Target, a DUF3237 domain-containing protein from Actinomycetota: MPELEHFCTIEARMSPRMVGRTPAGTRIDFAFQGVATGPHWEGERPVSGVDYATVRGDGNMDLDIRATIGEKRETVAYRATGVSVVKEDQSAEINELLTFQTGNEDLAWLNDRIGVAIGKGAEGQLNIEIYLVKR

Starting design, a 91-residue minibinder: MTKKERIKAERKAVEKKFYKKLRPVNKKFQRIAMPLVMDYNAAAVGMDLKSKEFLKGDKEFKKKWNKEEKKFKKKVAPLEKEYRKDMAKVN

Modelled complex:
Amino acid sequence: MPELEHFCTIEARMSPRMVGRTPAGTRIDFAFQGVATGPHWEGERPVSGVDYATVRGDGNMDLDIRATIGEKRETVAYRATGVSVVKEDQSAEINELLTFQTGNEDLAWLNDRIGVAIGKGAEGQLNIEIYLVKR
Amino acid sequence: MTKKERIKAERKAVEKKFYKKLRPVNKKFQRIAMPLVMDYNAAAVGMDLKSKEFLKGDKEFKKKWNKEEKKFKKKVAPLEKEYRKDMAKVN
């Protein structure tokens, strides 16, 4: 039976960039910047990325994320897909699946792991908890 | 404290100052902009993207979006300038 281990908490702000209505839905990009904290490093590491989101006909969103945690030789890239449930007040419940890429030796074990995330978004702020599937 | 640790702490302080000023600006923009996006999305469900009805609504949405985005960028620009100036002093 799979178990989860906490990897990090991301707190970030996001800024939308309208792409517009397409046959796939209303496309909007959310650039985000923030910090990640967790048990694998001391203090905060910077996070930046973009969510290439699609607002579906039902108002919920399909997520397509590319991001990095850390800088320079400590950089971990991640990709995420997922969904968010958008509430009447425009807040969002966020659900993601993740994979990682890094050349950092201390974190290279991430290259062979997958993750899940849950979070909330509201008024340009994101709070995401990332977990790894334990092996 | 090492030089590397001091620089890291100073960069963090500059970032914290910038984000503290940006947060209310971003919050106000999101409160106005995101409902516009959701209404636009809902109104477009099932529409032919080449129809006069869609194109009229799309033009009106884009006008409102561009107005709010311009206001947002105008408020953010001096904060970004201050950030770059402050960050350039860290060494």
């Amino acid at each position: 039976m799979p178990e989860l281990e906490h990897f990090c908490t991301i707190e970030a702000r996001m800024s939308p960039r309208m792409v517009g209505r397409t046959p796939a839905g209303t496309r909007i990009d959310f650039a985000f910047q923030g910090v990640a904290t967790g048990p694998h490093w001391e203090g905060e590491r910077p996070v930046s990325g973009v969510d290439y989101a699609t607002v579906r006909g039902d108002g919920n969103m399909d997520l397509d994320i590319r991001a990095t945690i850390g800088e320079k030789r400590e950089t971990v890239a991640y990709r995420a897909t997922g969904v968010s449930v958008v509430k009447e007040d425009q807040s969002a419940e966020i659900n993601e699946l993740l994979t990682f890429q890094t050349g950092n030796e201390d974190l290279a074990w991430l290259n062979d792991r997958i993750g899940v995330a849950i979070g909330k978004g509201a008024e340009g702020q994101l709070n995401i908890e990332i977990y790894l599937v334990k092996r | 404290m090492t030089k590397k640790e001091r620089i890291k702490a100073e960069r963090k302080a500059v970032e914290k100052k910038f984000y503290k000023k940006l947060r209310p600006v971003n919050k106000k923009f999101q409160r106005i902009a995101m409902p516009l996006v959701m209404d636009y999305n809902a109104a477009a469900v099932g529409m032919d993207l080449k129809s006069k009805e869609f194109l009229k609504g799309d033009k009106e949405f884009k006008k409102k979006w561009n107005k709010e985005e311009k206001k947002f960028k105008k408020k953010v620009a001096p904060l970004e300038k201050e950030y770059r100036k402050d960050m350039a002093k860290v060494n």

The site lay mostly on the target's strands. It had a nonpolar patch formed by M14, P16, M18, I28 and F30, flanked by R13, E123 and Q125 at one end and by R21, T26 and V55 at the other. The binder laid its long first helix across this surface, with further contacts from the following loop and the second helix. All structures and outcomes here were computed rather than measured, and real binding may differ.

## Round 1: K27R

The K27R swap in the first helix was predicted to be harmless, and the starting design remained the parent, the best design so far. Lysine and arginine both lay against target E123 and formed a salt bridge with it, suggesting that either positive side chain could serve.

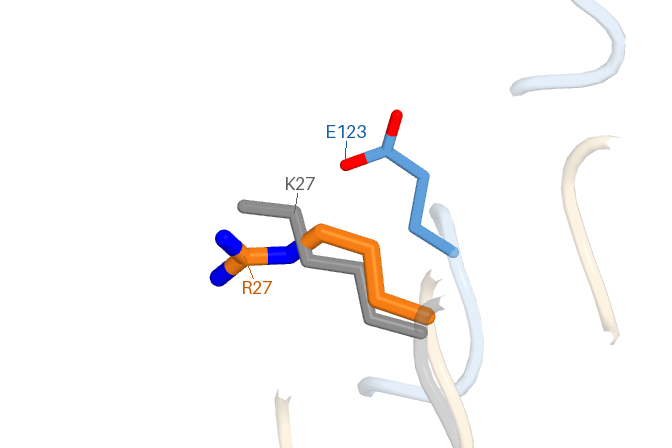
K27R beside target E123, with the old side chain in gray, the new one in orange and the target in blue. Here and below, any dashes link polar atoms that lie close in one sampled model; the discussion ignores those that don't recur across predictions.

## Round 2: F54H

F54H, in the second helix, was predicted to be very harmful and was dropped. Histidine still met target R21, as phenylalanine had, but binder Y40 lost its hydrogen bond to that residue's backbone. Binder K12 also lost its salt bridge with target E44. The smaller, more polar ring may have supported the arrangement around the arginine less well.

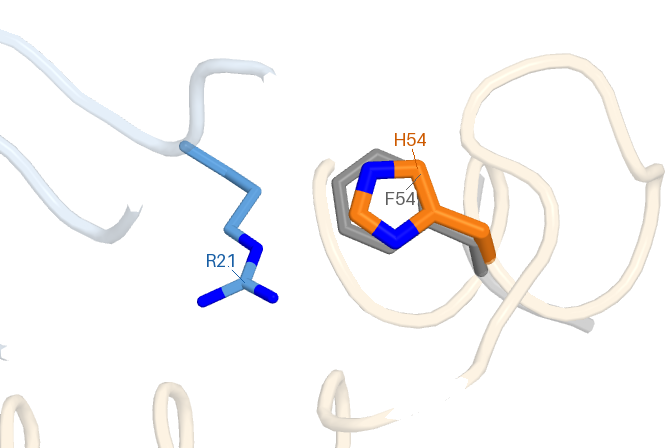
F54H beside target R21.

## Round 3: N41E

The prediction for N41E, late in the first helix, was also strongly harmful. Asparagine had hydrogen-bonded to target R21, T26 and the backbone of R56 while resting against V55. With glutamate, the binder could not be placed reliably. A longer, charged side chain plausibly fitted this polar niche poorly, despite the nearby arginines.

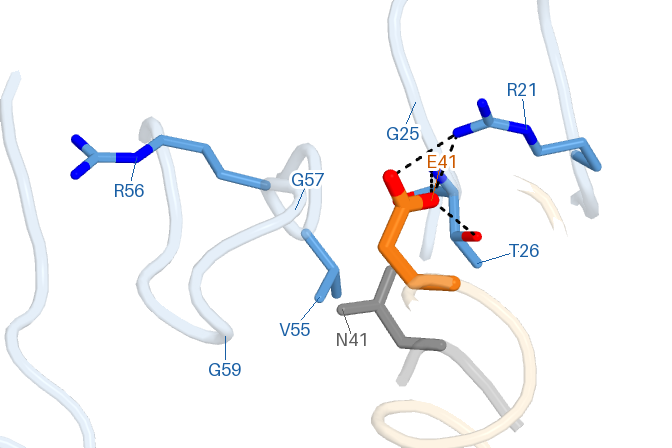
N41E among target R21, T26, V55 and R56.

## Round 4: Y19W

Y19W, in the first helix, came out as harmless in the prediction and was not kept. Tryptophan retained tyrosine's contact with target R13 and also reached Q125. Packing grew elsewhere, but binder N26 and Q30 lost their hydrogen bonds to the backbone of target M14, and binder K12 lost its salt bridge. The gains and losses may have cancelled.

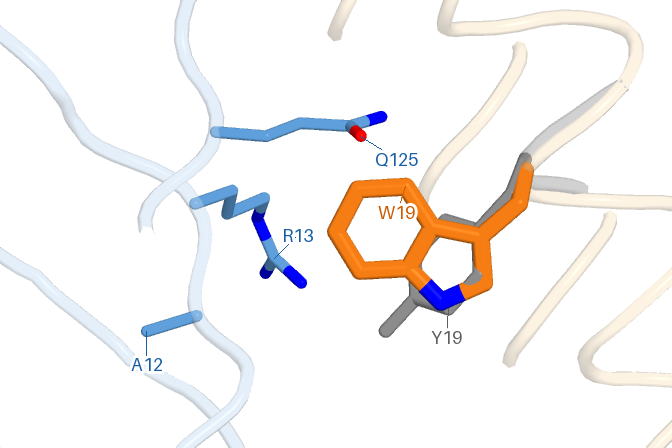
Y19W near target A12, R13 and Q125, with the old binder laid onto the new pose.

## Round 5: R11K

R11K was predicted to make no appreciable difference, so the parent stood. Neither side chain at this first-helix position touched the target consistently, and the charge was conserved. Binder M34 lost contact with target I28 at no evident cost.

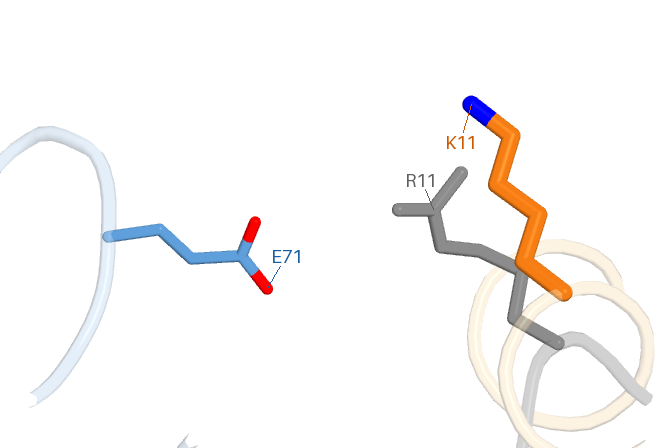
R11K shown with target E71.

## Round 6: F29S

Considerable harm was predicted for F29S in the first helix. Phenylalanine had rested on target P16, and the serine variant had no dependable modelled placement. Aromatic faces pair well with proline rings, and serine was probably too small and polar to cover this one.

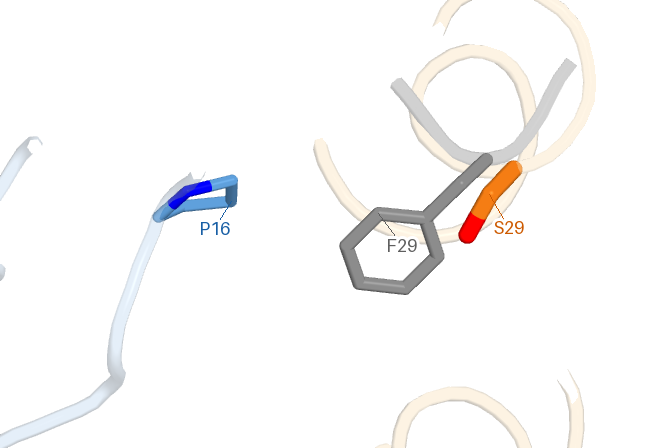
F29S beside target P16, with the variant laid onto the parent's pose.

## Round 7: M34S

M34S was likewise predicted to be very harmful. From the first helix, methionine had reached target I28 and F30, whereas serine left the binder's position uncertain. Since the I28 contact had disappeared harmlessly in round 5, the likelier cause was the broader loss of nonpolar bulk over this patch.

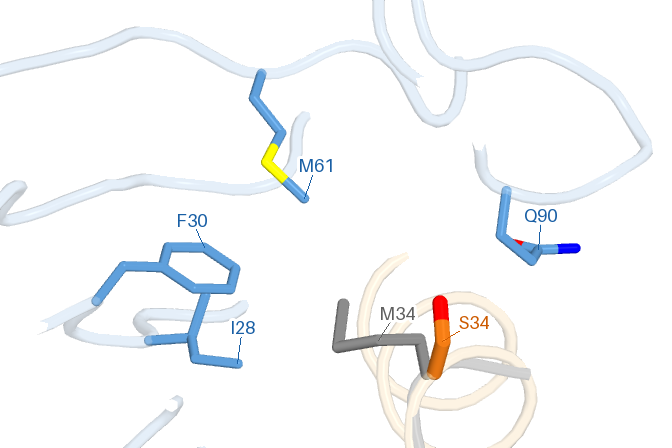
M34S near target I28, F30, M61 and Q90, with the variant laid onto the parent's pose.

## Round 8: A44L

At the end of the first helix, A44L was predicted to be severely harmful. Alanine had sat against target R21, yet the larger leucine only grazed it, and neighbouring binder V45 came away from target G57. New contacts elsewhere did not compensate. A small side chain may be what let this end of the helix approach closely.

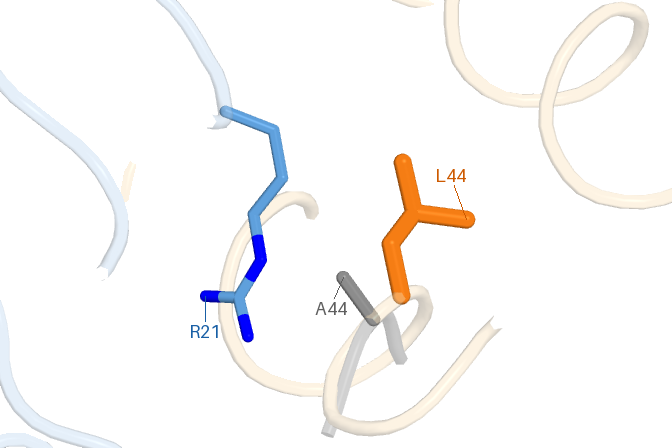
A44L beside target R21.

## Round 9: Q30F

Q30F, in the first helix, was predicted to be very helpful, and the variant became the parent. Glutamine had touched target P16, E123 and G124 and hydrogen-bonded to the backbone of M14. Phenylalanine gave up that bond, kept the other contacts and added packing against target M14 and F30. Covering this nonpolar surface appeared to be worth more than the hydrogen bond, even though binder M34 no longer reached target I28.

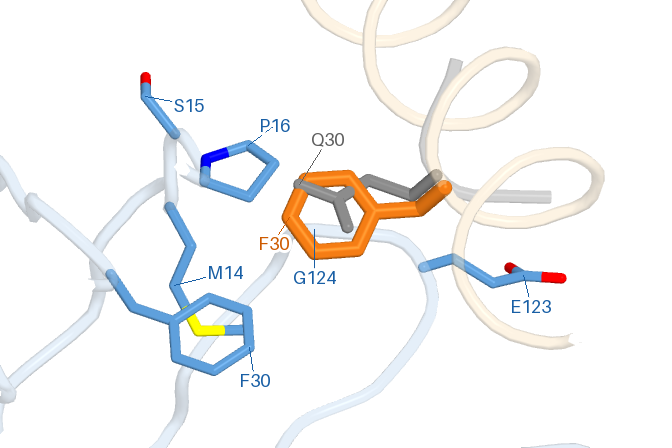
Q30F among target M14, P16, F30, E123 and G124.

## Round 10: W65N

W65N, in the second helix, was predicted to be highly harmful to the new parent. Tryptophan had spanned target P16 and M18, while asparagine merely brushed M18. A new hydrogen bond from binder N26 to target S15 and some rearranged packing apparently could not replace the broad ring's coverage.

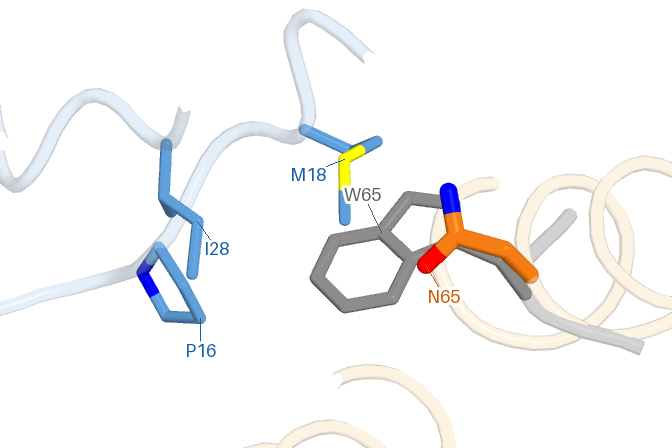
W65N near target P16, M18 and I28.

## Round 11: K62F

The second-helix swap K62F was predicted to be harmless but was not carried forward. Lysine had made no lasting target contact, whereas phenylalanine lay against target M18 and G20. The contacts did not explain why this extra packing brought no benefit.

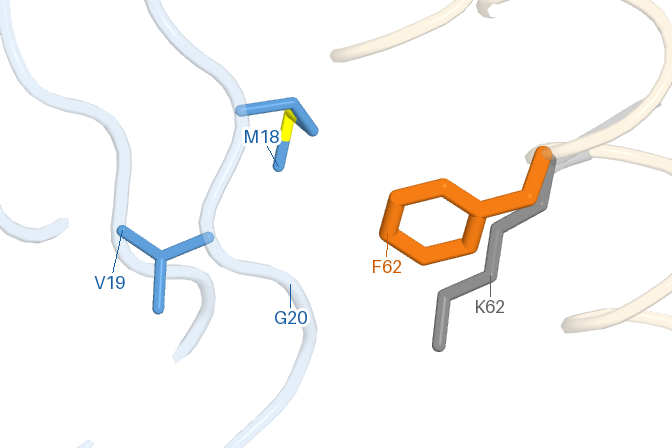
K62F near target M18, V19 and G20.

## Round 12: R23Q

R23Q, in the first helix, had a neutral predicted effect and left the parent in place. Arginine had leaned on target Q125, which glutamine scarcely reached. Neither that contact nor the positive charge seemed to contribute much.

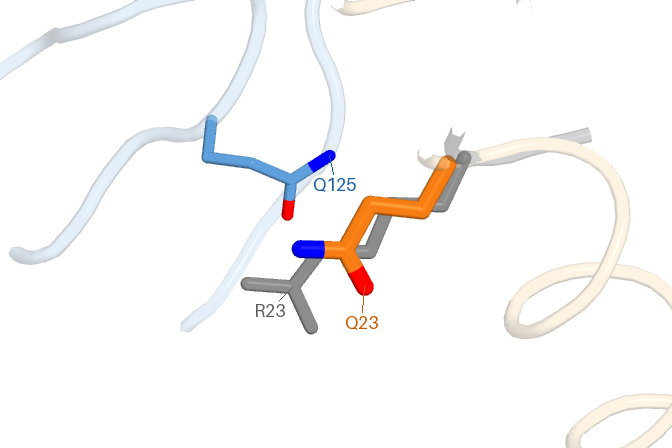
R23Q beside target Q125.

## Round 13: R23D

R23D was predicted to be helpful and joined Q30F in the parent. Aspartate exchanged the contact with target Q125 for a salt bridge with target R13, while binder Y19 lost a hydrogen bond to that same arginine. Because neutral glutamine had changed little, the gain probably came from supplying a complementary negative charge rather than simply removing a positive one.

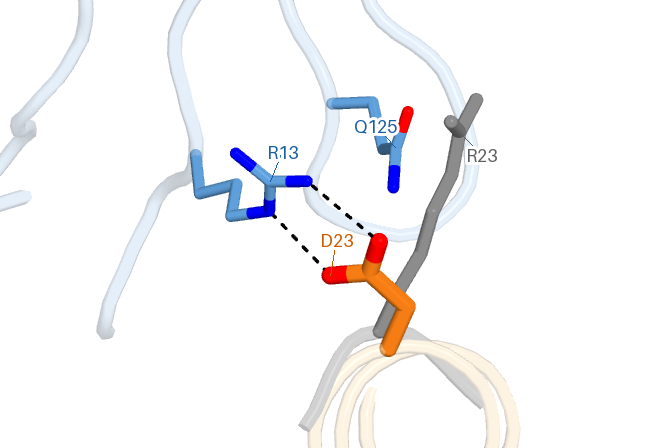
R23D near target R13 and Q125.

## Round 14: K62F

On the parent carrying R23D, K62F was again predicted to be harmless and was not retained. Phenylalanine once more met target M18 and G20, where lysine had no steady partner. In both backgrounds, added contact alone was not enough to improve the design.

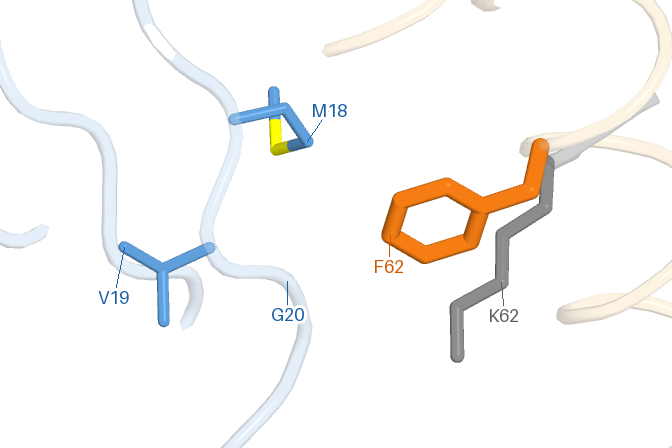
K62F shown with target M18, V19 and G20.

## Round 15: N41S

No real change was predicted for N41S, and the parent kept its asparagine. Serine preserved the hydrogen bond to target T26 and the packing against T26 and V55, but lost the bonds to target R21 and the R56 backbone. Those bonds therefore seemed dispensable when a small, neutral polar residue held the position.

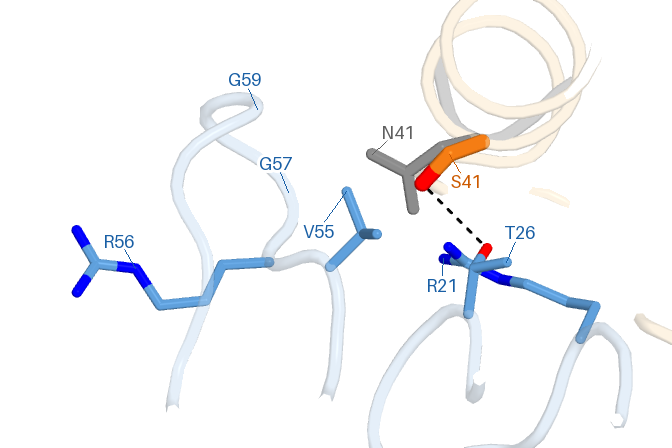
N41S among target R21, T26, V55 and R56.

## Round 16: N41H

N41H was predicted to be harmful and was set aside. Histidine kept all of asparagine's hydrogen-bond partners and also pressed against target R56, but binder V45 lost touch with target G57, as it had with A44L. Taken with the glutamate and serine results, this suggested that compact size mattered more here than a full set of hydrogen bonds.

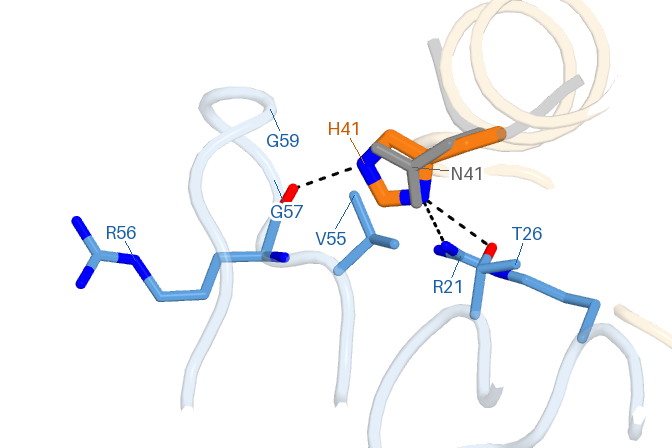
N41H shown with target R21, T26, V55, R56 and G57.

## Round 17: F61L

In the second helix, F61L was computed to be harmful and was not adopted. Leucine kept the contact with target M18 and added one with R21. Around it, binder F54 and D58 gained hydrogen bonds to target R21, while binder Y40 lost both its bond and its packing there. The aromatic ring may have helped hold Y40 in place, an arrangement that F54H had also disturbed.

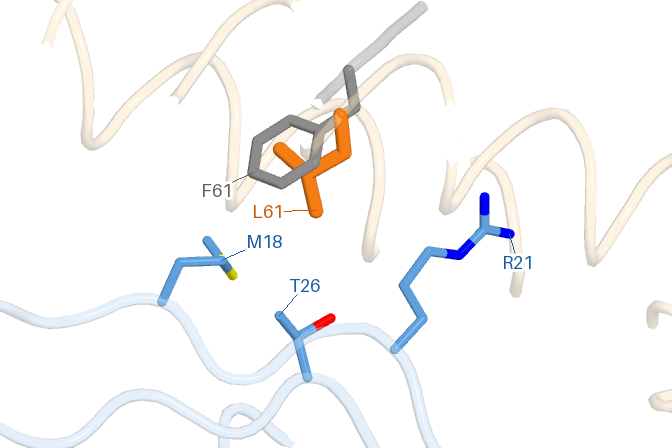
F61L near target M18, R21 and T26.

## Round 18: F30Y

The binder swap F30Y was predicted to be harmful, so phenylalanine stayed. Both rings touched target M14, P16, F30, E123 and G124, leaving the difference unexplained by contacts. One possibility is that tyrosine's hydroxyl was partly buried without a hydrogen-bond partner.

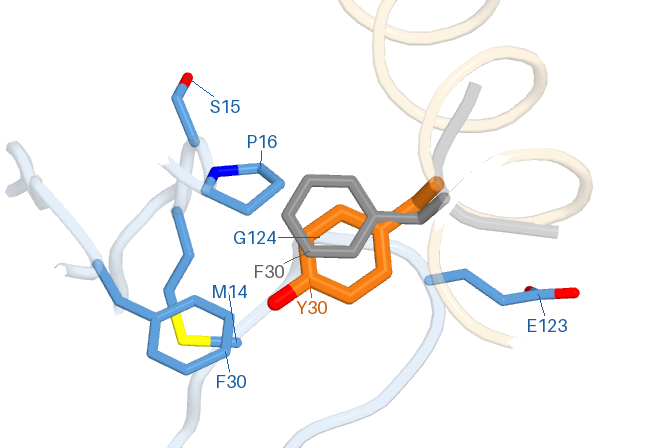
Binder F30Y among target M14, P16, F30, E123 and G124.

## The resulting design

The best design in the series carried R23D/Q30F and was predicted to be far better than the start, with a confidently modelled interface.

Its sequence: MTKKERIKAERKAVEKKFYKKLDPVNKKFFRIAMPLVMDYNAAAVGMDLKSKEFLKGDKEFKKKWNKEEKKFKKKVAPLEKEYRKDMAKVN

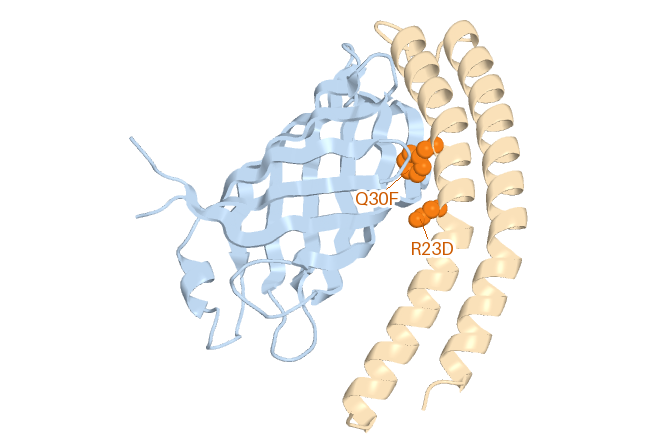
The whole final complex, with the target in pale blue, the binder in pale orange and the side chains changed by R23D/Q30F as orange spheres.

## What the target wants

The predictions favored large nonpolar side chains over the target's nonpolar patch. Binder position 30 did best with phenylalanine, ahead of glutamine or tyrosine, supported by binder F29, M34 and W65. Small polar replacements at those supporting positions were very harmful. At the edge of the patch, aspartate was preferred at binder position 23, opposite target R13.

Around target R21 and T26, the predictions favored a compact, neutral polar residue at binder position 41, either asparagine or serine, along with alanine at 44 and phenylalanine at 54 and 61. They argued against glutamate or histidine at 41, leucine at 44 or 61, and histidine at 54. Binder positions 11, 19, 27 and 62 tolerated the swaps tried but gained nothing from them, so the predicted priorities were to cover the nonpolar patch, complement target R13 and avoid crowding the end of the first helix.